# Side-chain changes in a nanobody designed against CsgC

The target was the curli assembly protein CsgC from an unclassified Buttiauxella.

Target sequence: MRPIHFSAKNKIWVSHYKEYQHHHATVFAVFENDFSGLMTVELLSKTNNGIYRTRHKTPVDYQGGSQHSLTQLLFNLAPGECAQLHISVEDNVGRLFEHHWSPGLQTV

Starting nanobody, numbered sequentially along the chain: EVQLVESGGGLVQPGGSLRLSCTASGMLFRIKEMGWYRQAPGNQRELAATIASDGSTNYADSVKGRFTISRDKNTVYLQMNSLKPEDTAVYYCHLIRALTPPVSVLYWGQGTQVTVSS

The predicted pose of the binder on its target:
Amino acid sequence: MRPIHFSAKNKIWVSHYKEYQHHHATVFAVFENDFSGLMTVELLSKTNNGIYRTRHKTPVDYQGGSQHSLTQLLFNLAPGECAQLHISVEDNVGRLFEHHWSPGLQTV
Amino acid sequence: EVQLVESGGGLVQPGGSLRLSCTASGMLFRIKEMGWYRQAPGNQRELAATIASDGSTNYADSVKGRFTISRDKNTVYLQMNSLKPEDTAVYYCHLIRALTPPVSVLYWGQGTQVTVSS
């Protein structure tokens, strides 16, 4: 019996660093199969002045099995403020992949 | 979506000059800033010069008086005079586009090598 091995799983992740209050978030992805569709990135910010939502939509077209940098975001958070990032990627046949991220959740 | 194409790098002797250019194409609305960062081997990428949409400029202390940034529509230029060996680095074109304040998207070029050696 010959085992079947998959070389890549579908994954979305965020590589993050900050300089003082400036946050840099790069969204990466690997998909098992070729992918054409639309990425929606939504940043929900809880600031001292209220809650703000930023939505950015970007077409994506990439080869399966390869790592891609999908977008890089820059945003500011003052002390006591926080943000949540929701990433969804939907292809032309309705396959949907989602990832939720916040500064601080990626530690460990 | 946004693509940045650099040119103008090369090899030059100390005291020489180079002019880098970078042309942006694609979705070019709400540009906040264009400019140049550089990275020498073993170092972190650092600011060289930027120009904001209102024309204001920002320079690293190490290049003030020697480098001049300018912008014509979707092309940014870096005039580099009195070049020193410490200016040797890969120079990356940089563009920031606003989405909804305070959130922006950053774009980078592929980089162009500048080498200053005698």
């Amino acid at each position: 019996m010959r085992p079947i091995h998959f070389s890549a799983k579908n994954k979305i992740w965020v590589s993050h660093y900050k300089e003082y209050q400036h946050h840099h978030a790069t969204v990466f992805a690997v998909f098992e199969n070729d992918f054409s569709g639309l990425m929606t990135v939504e940043l929900l910010s809880k600031t001292n002045n209220g809650i703000y939502r930023t939505r950015h939509k970007t077409p994506v077209d990439y080869q399966g099995g390869s790592q891609h940098s999908l977008t890089q975001l820059l945003f500011n958070l003052a002390p006591g403020e926080c943000a949540q990032l929701h990433i969804s990627v939907e292809d032309n046949v309705g396959r949907l992949f989602e990832h939720h991220w916040s500064p601080g959740l990626q530690t460990v | 979506e946004v693509q940045l194409v650099e040119s103008g790098g090369g090899l030059v002797q100390p005291g020489g000059s180079l002019r880098l250019s970078c042309t942006a194409s694609g979705m070019l609305f709400r540009i906040k800033e264009m400019g140049w960062y550089r990275q020498a081997p073993g170092n972190q990428r650092e600011l060289a010069a930027t120009i904001a949409s209102d024309g204001s400029t920002n320079y690293a202390d190490s290049v003030k008086g020697r480098f001049t940034i300018s912008r014509d529509k979707n092309t940014v230029y870096l005039q580099m005079n009195s070049l020193k060996p410490e200016d040797t680095a890969v120079y990356y074109c940089h563009l920031i586009r606003a989405l909804t304040p305070p959130v922006s998207v950053l774009y980078w070029g592929q980089g162009t090598q500048v080498t200053v050696s005698s």

All structures and binding effects described here were predicted by computation, not measured.

## CDR3 and the target's T54 and H56

The first mutant, L99V/V105H, ranked lower for predicted binding than the parent sequence (the best design so far, here the starting one). In the nanobody's CDR3 loop, L99 had packed against the target's T54 and H56, while V105 only brushed H56, T71, Q72 and L73. A shorter valine may have reached less well, or the bulkier histidine may have fitted poorly, but the mutant's placement was too uncertain to tell.

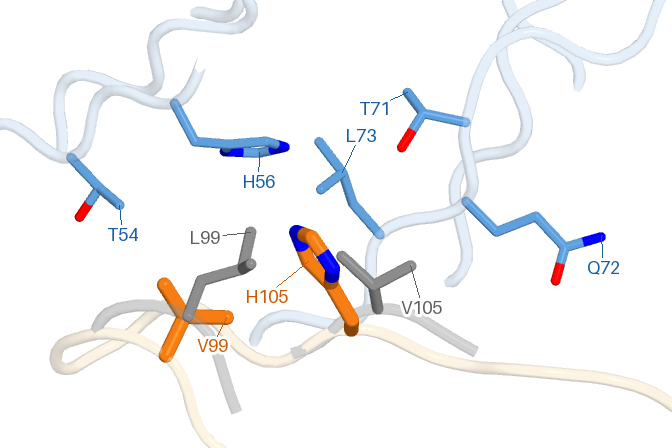
L99V/V105H near T54, H56 and T71 to L73, with old side chains in gray, new ones in orange and target residues in blue. Throughout, dashed lines are the polar contacts of just the one model drawn; a bond that most other predictions lack is treated as absent in the text.

Following R97K/V105A, the target was predicted to be bound less well than by the parent sequence. The nanobody's R97 had just grazed the target's H56. Lysine kept its charge and alanine trimmed the lightly engaged V105, but no reliable model emerged to explain the loss.

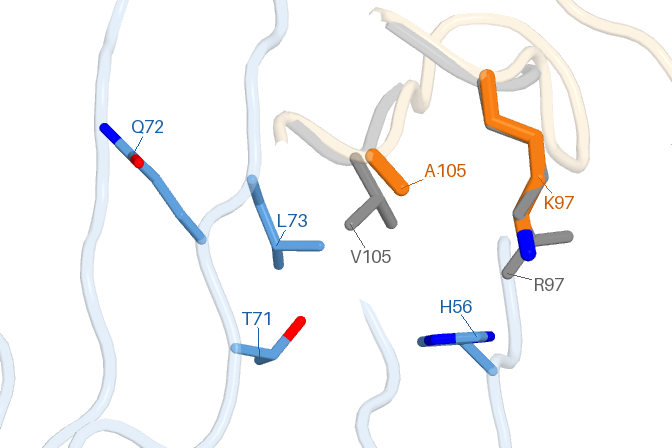
R97K/V105A laid onto the parent's pose, near the target's H56, T71, Q72 and L73.

R97G/L99I also pushed predicted binding downward. Isoleucine branches closer to the backbone than leucine and may have suited the target's T54 and H56 less well, while glycine could have loosened CDR3. With the binding geometry unresolved, neither change could be singled out.

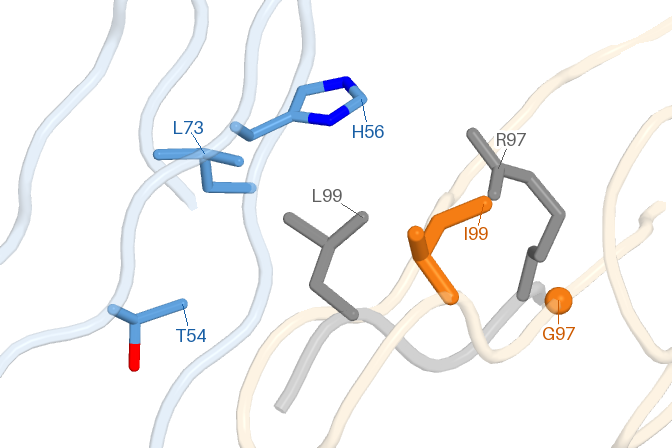
R97G/L99I overlaid on the parent's pose, beside the target's T54, H56 and L73.

## CDR1 and the middle of CDR3

Compared with the parent sequence, still the starting design, R30G ranked lower for predicted binding. R30, in the nanobody's CDR1, had no steady contact with the target, and the mutant could not be placed reliably, so contacts did not explain the result.

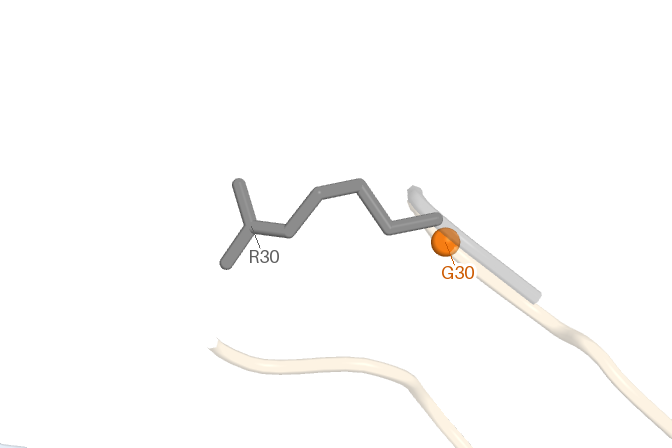
R30G, with no target residue close enough to be drawn.

With V103L, the target was expected to be bound about as well as by the parent sequence. The nanobody's V103 had packed against the target's L43 and T54. Leucine preserved its hydrophobic character, which may explain the tolerance, although its own contacts remained uncertain. The change was not kept.

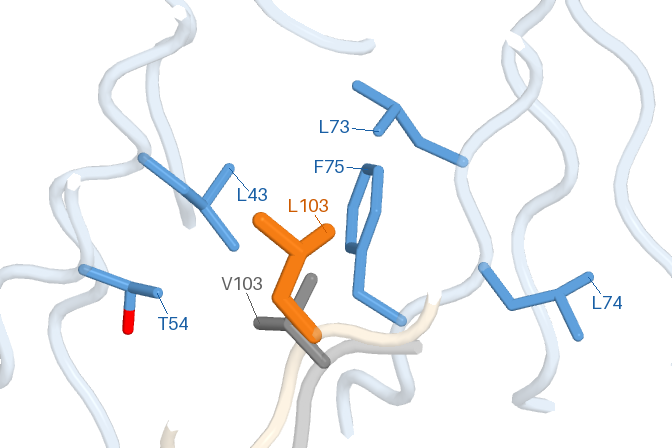
V103L among the target's L43, T54 and L73 to F75.

S104R/L106T drove predicted binding down. The nanobody's S104 and L106 had formed backbone hydrogen bonds with the target's L74 and Q72, respectively, much as neighboring strands pair in a sheet. The L106 side chain had also packed against both residues. Threonine offered less nonpolar surface for that packing, and arginine added bulk and charge, though the mutant gave no dependable structure to confirm either cost.

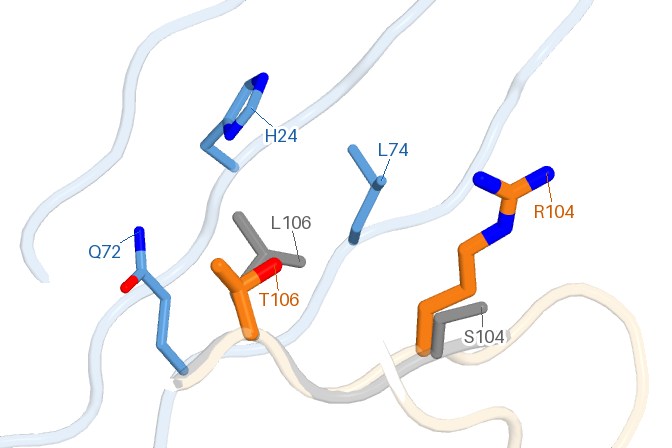
S104R/L106T superimposed on the parent's pose, near the target's H24, Q72 and L74.

Set against the parent sequence, P102Y/S104D ranked higher for predicted binding. The nanobody's P102 had made only glancing contact with the target's L74 and F75, whereas Y102 packed against the target's Y52 and hydrogen-bonded to it, as a ring bearing a hydroxyl can. D104 retained the backbone bond to L74 and added packing there. This mutant alone could not divide the credit, and both changes passed into the new parent sequence.

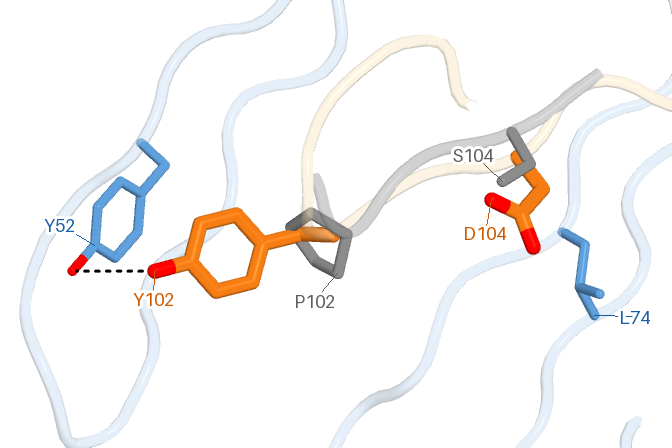
P102Y/S104D beside the target's Y52 and L74.

## CDR3 along the target's L43 and Q72 to L74

After R97Y/V103P, the target was predicted to be bound far less well than by this new parent. The nanobody's V103 had now been packing against the target's L43 and L73, while R97 still only skimmed H56. Proline might have distorted the backbone next to the paired residue 104, but the mutant's position was uncertain and the tyrosine could also have contributed.

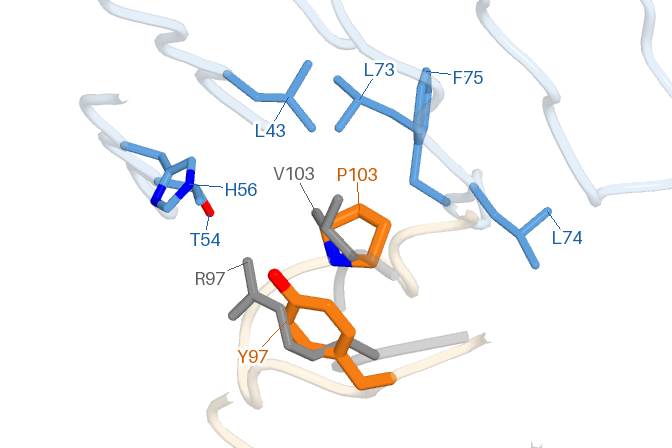
R97Y/V103P laid onto the parent's pose, near the target's L43, H56 and L73 to F75.

V105T/L106E sent predicted binding sharply downward. Threonine resembled the nanobody's V105 in shape, and that residue had been only loosely in touch with the target's T71 to L73. Glutamate, by contrast, put a charge where L106 had packed against Q72 and L74. It was the likelier cause, although no trustworthy model supported that inference.

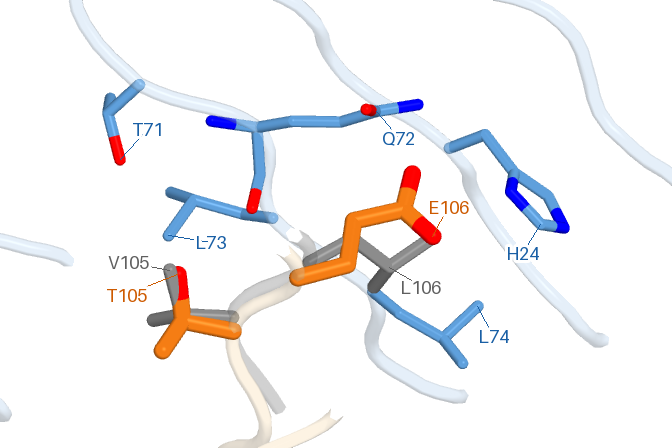
V105T/L106E overlaid on the parent's pose, along the target's T71 to L74.

Relative to the parent sequence, D104E/L106I ranked far lower for predicted binding. Both changes were conservative, yet both altered nanobody residues paired with the target's Q72 to L74 strand. The new contacts could not be established, but the loss suggested that shape mattered here beyond charge or hydrophobicity.

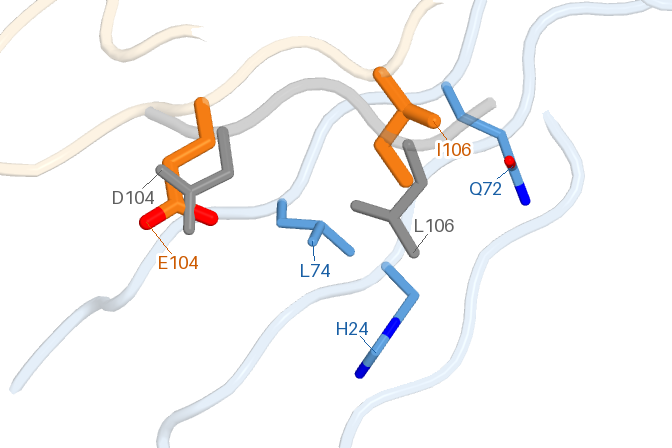
D104E/L106I near the target's H24, Q72 and L74.

Following L99G/V103G, the target was expected to be bound much more weakly than by the parent sequence. The glycines removed the nanobody side chains that had covered the target's T54, H56, L43 and L73. Lost packing and a more flexible loop were both plausible causes, and no convincing arrangement of the complex was found.

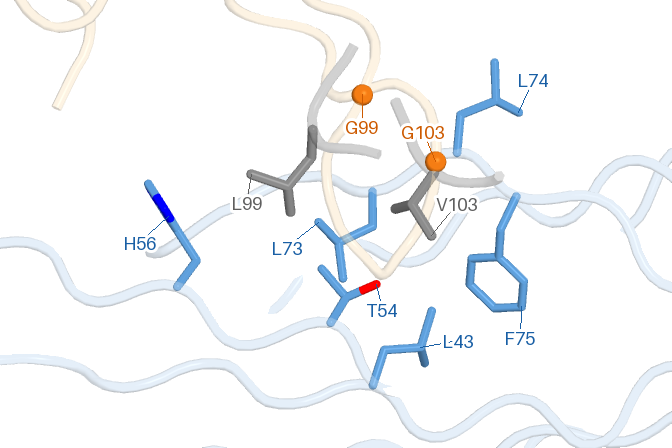
L99G/V103G superimposed on the parent's pose, facing the target's L43, T54, H56 and L73.

Y102W/V103T likewise pushed predicted binding far down. Tryptophan lacked the hydroxyl with which the nanobody's Y102 could bond to the target's Y52, and threonine brought polarity between the target's L43 and L73. Either might have been costly, but the mutant's contacts were not resolved.

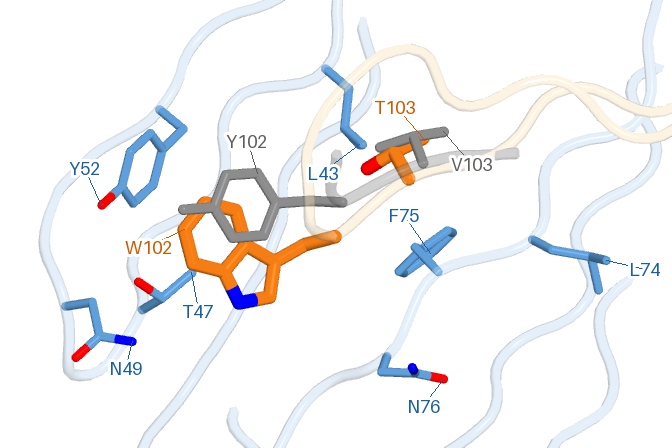
Y102W/V103T near the target's L43, Y52, L74 and F75.

Benchmarked against the parent sequence, T100Y/L106F ranked much lower for predicted binding. The nanobody's T100 had rested against the target's T54, and L106 against Q72 and L74. Two aromatic rings may have crowded sites that suited smaller side chains, although the model was too uncertain to show a clash.

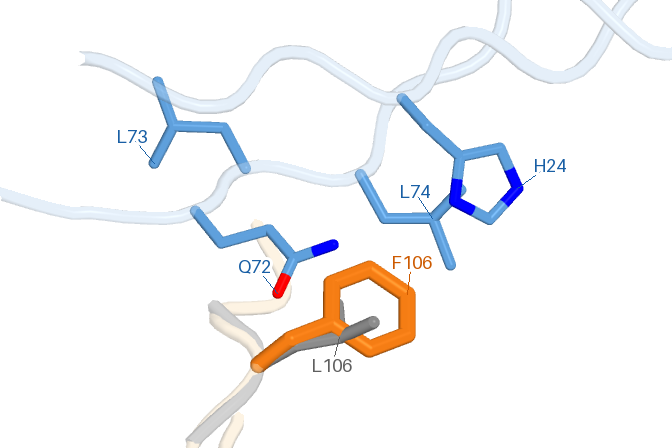
The L106F change laid onto the parent's pose, near the target's H24 and Q72 to L74.

With L106H alone, the target was predicted to be bound far worse than by the parent sequence. Although the mutant could not be positioned with confidence, this single change tied the loss to the nanobody's residue 106. A flat, polar ring probably could not reproduce leucine's fit against the target's Q72 and L74, a reading consistent with the earlier changes there.

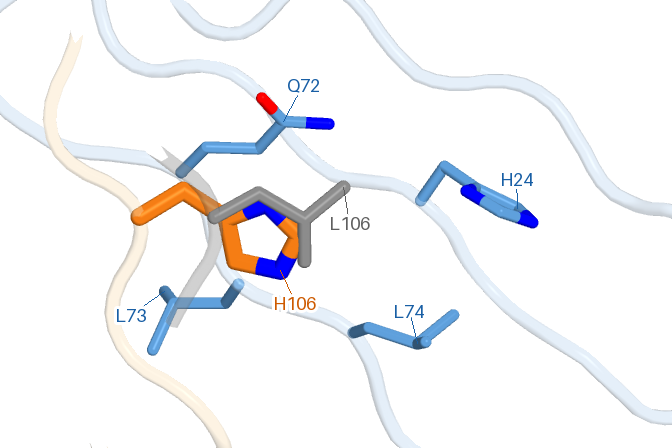
L106H beside the target's H24 and Q72 to L74.

## CDR3 and the target surface around S45 and Y52

L99F moved predicted binding steeply downward. Phenylalanine was hydrophobic like the nanobody's L99, so hydrophobicity alone seemed insufficient against the target's T54 and H56. Its contacts were uncertain, but together with the valine, isoleucine and glycine mutants it suggested a preference for leucine's particular size and branching.

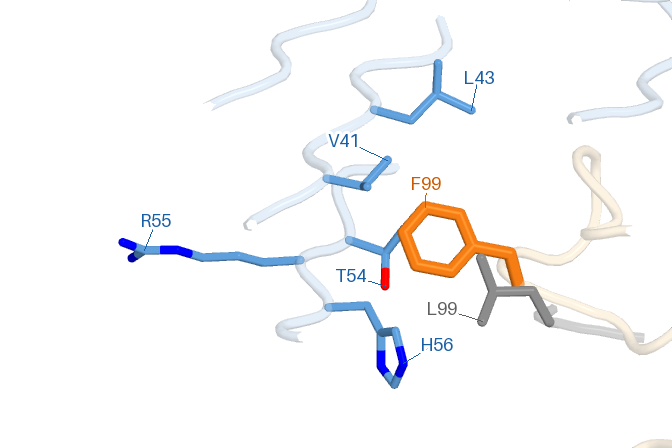
L99F near the target's V41, L43 and T54 to H56.

Compared with the parent sequence, L99N/Y102A ranked far lower for predicted binding. Asparagine made the nanobody's contact with the target's T54 and H56 polar, and alanine removed both the ring and the hydroxyl that had met Y52. No reliable structure was available to separate the two effects.

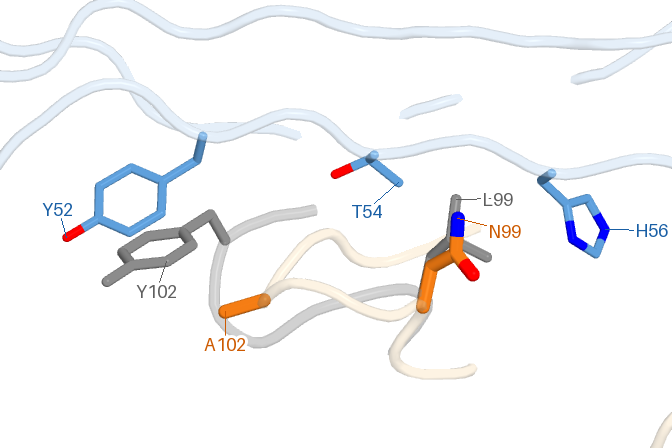
L99N/Y102A overlaid on the parent's pose, near the target's Y52, T54 and H56.

After T100H/V103I, the target was expected to be bound much less well than by the parent sequence. Histidine enlarged the nanobody residue lying against the target's T54, and isoleucine lengthened the one against L43 and L73. The earlier tolerance of V103L cast more suspicion on histidine, but that was in a different parent, and this mutant's placement was doubtful.

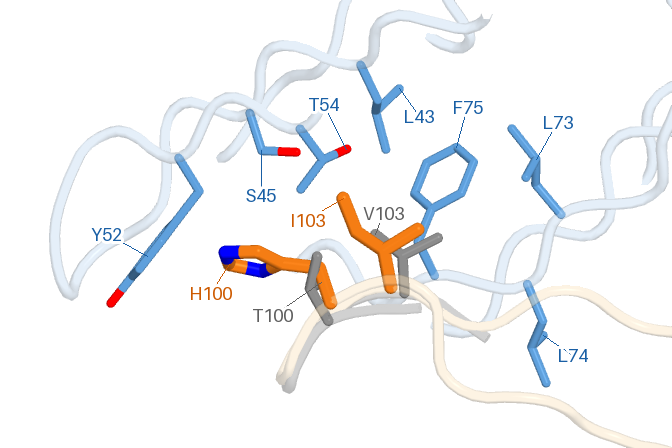
T100H/V103I among the target's L43, S45, Y52, T54 and L73.

## CDR3 and the target's T71 to N76

D104S pushed predicted binding upward. The nanobody's restored serine kept the backbone bond to the target's L74 and gave up the aspartate's packing, so the contacts did not directly explain the gain. A small, neutral side chain may simply have been easier to accommodate beside a leucine. The reversion also pointed to P102Y as the source of the earlier improvement. This mutant, carrying only P102Y, became the parent sequence.

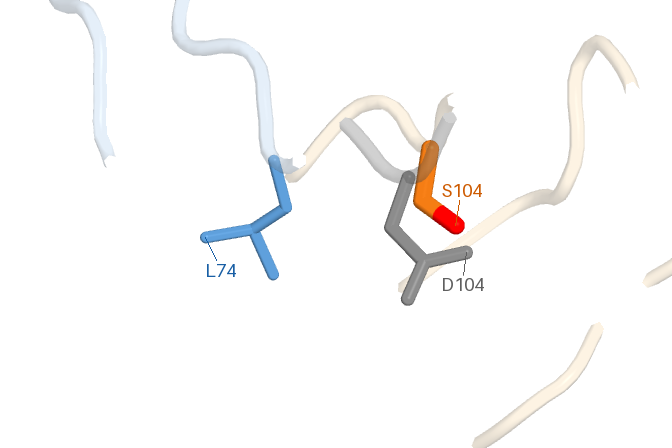
D104S beside the target's L74.

Set against that parent, Y102N/V105Q ranked far higher for predicted binding and was kept. The nanobody's Y102 had by then packed against the target's T47 and Y52, hydrogen-bonded to N49 and paired through its backbone with N76. N102 gave up Y52 and N49, retained T47 and N76, and gained a hydrogen bond to S45. Where V105 had made only faint contacts, Q105 hydrogen-bonded to the target's T71 and packed against L73.

The rest of the loop adjusted too. The nanobody's T100 gained packing and a hydrogen bond with the target's S45, and L99 exchanged T54 for L43. The two amides appeared well suited to a surface presenting serine and threonine, but neither was tested alone.

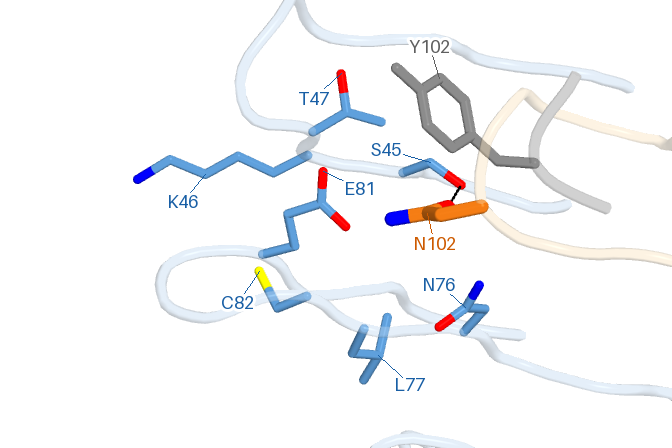
The Y102N change near the target's S45, T47 and N76.

## What the target favors

The best design overall differed from the start by P102N/V105Q. Its predicted binding was far better, and its interface was modelled with moderate confidence.

Final nanobody: EVQLVESGGGLVQPGGSLRLSCTASGMLFRIKEMGWYRQAPGNQRELAATIASDGSTNYADSVKGRFTISRDKNTVYLQMNSLKPEDTAVYYCHLIRALTPNVSQLYWGQGTQVTVSS

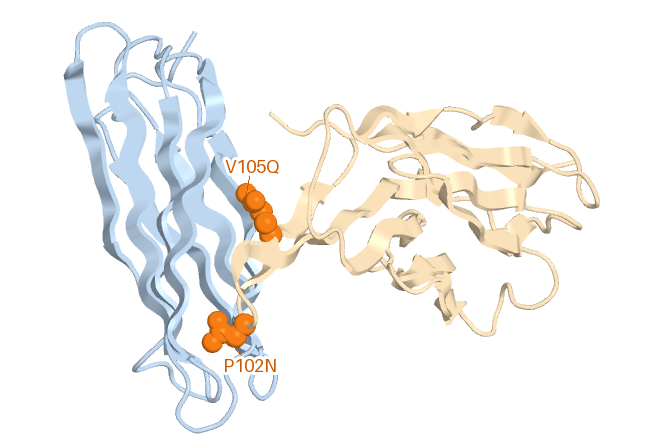
The whole final complex, with the target in pale blue, the nanobody in pale orange and the side chains that differ from the start as orange spheres.

The predictions favored a CDR3 running alongside the target's strand, with the backbones of nanobody residues 102, 104 and 106 bonded to the target's N76, L74 and Q72. The framework added a hydrogen bond from W108 to Q72 and packing of E1 against T58, though neither was varied.

Among nanobody side chains, the predictions favored leucine at 99, against the target's L43 and H56, and at 106, against Q72 and L74. Position 103 suited a modest aliphatic residue facing L43 and F75, and position 104 preferred serine to aspartate. Hydrogen-bonding side chains served well at 100 and 102, where threonine and asparagine met the target's S45, and at 105, where glutamine reached T71. Between T100 and N102, P101 packed against the target's T47 and Y52.

The clearest changes to avoid, on these predictions, were a ring in place of either leucine and glycine in place of the nanobody's R30. Bulky residues at 100, long charged ones at 104 and replacements of R97 also accompanied predicted losses, but only in double mutants, so those cautions were less certain.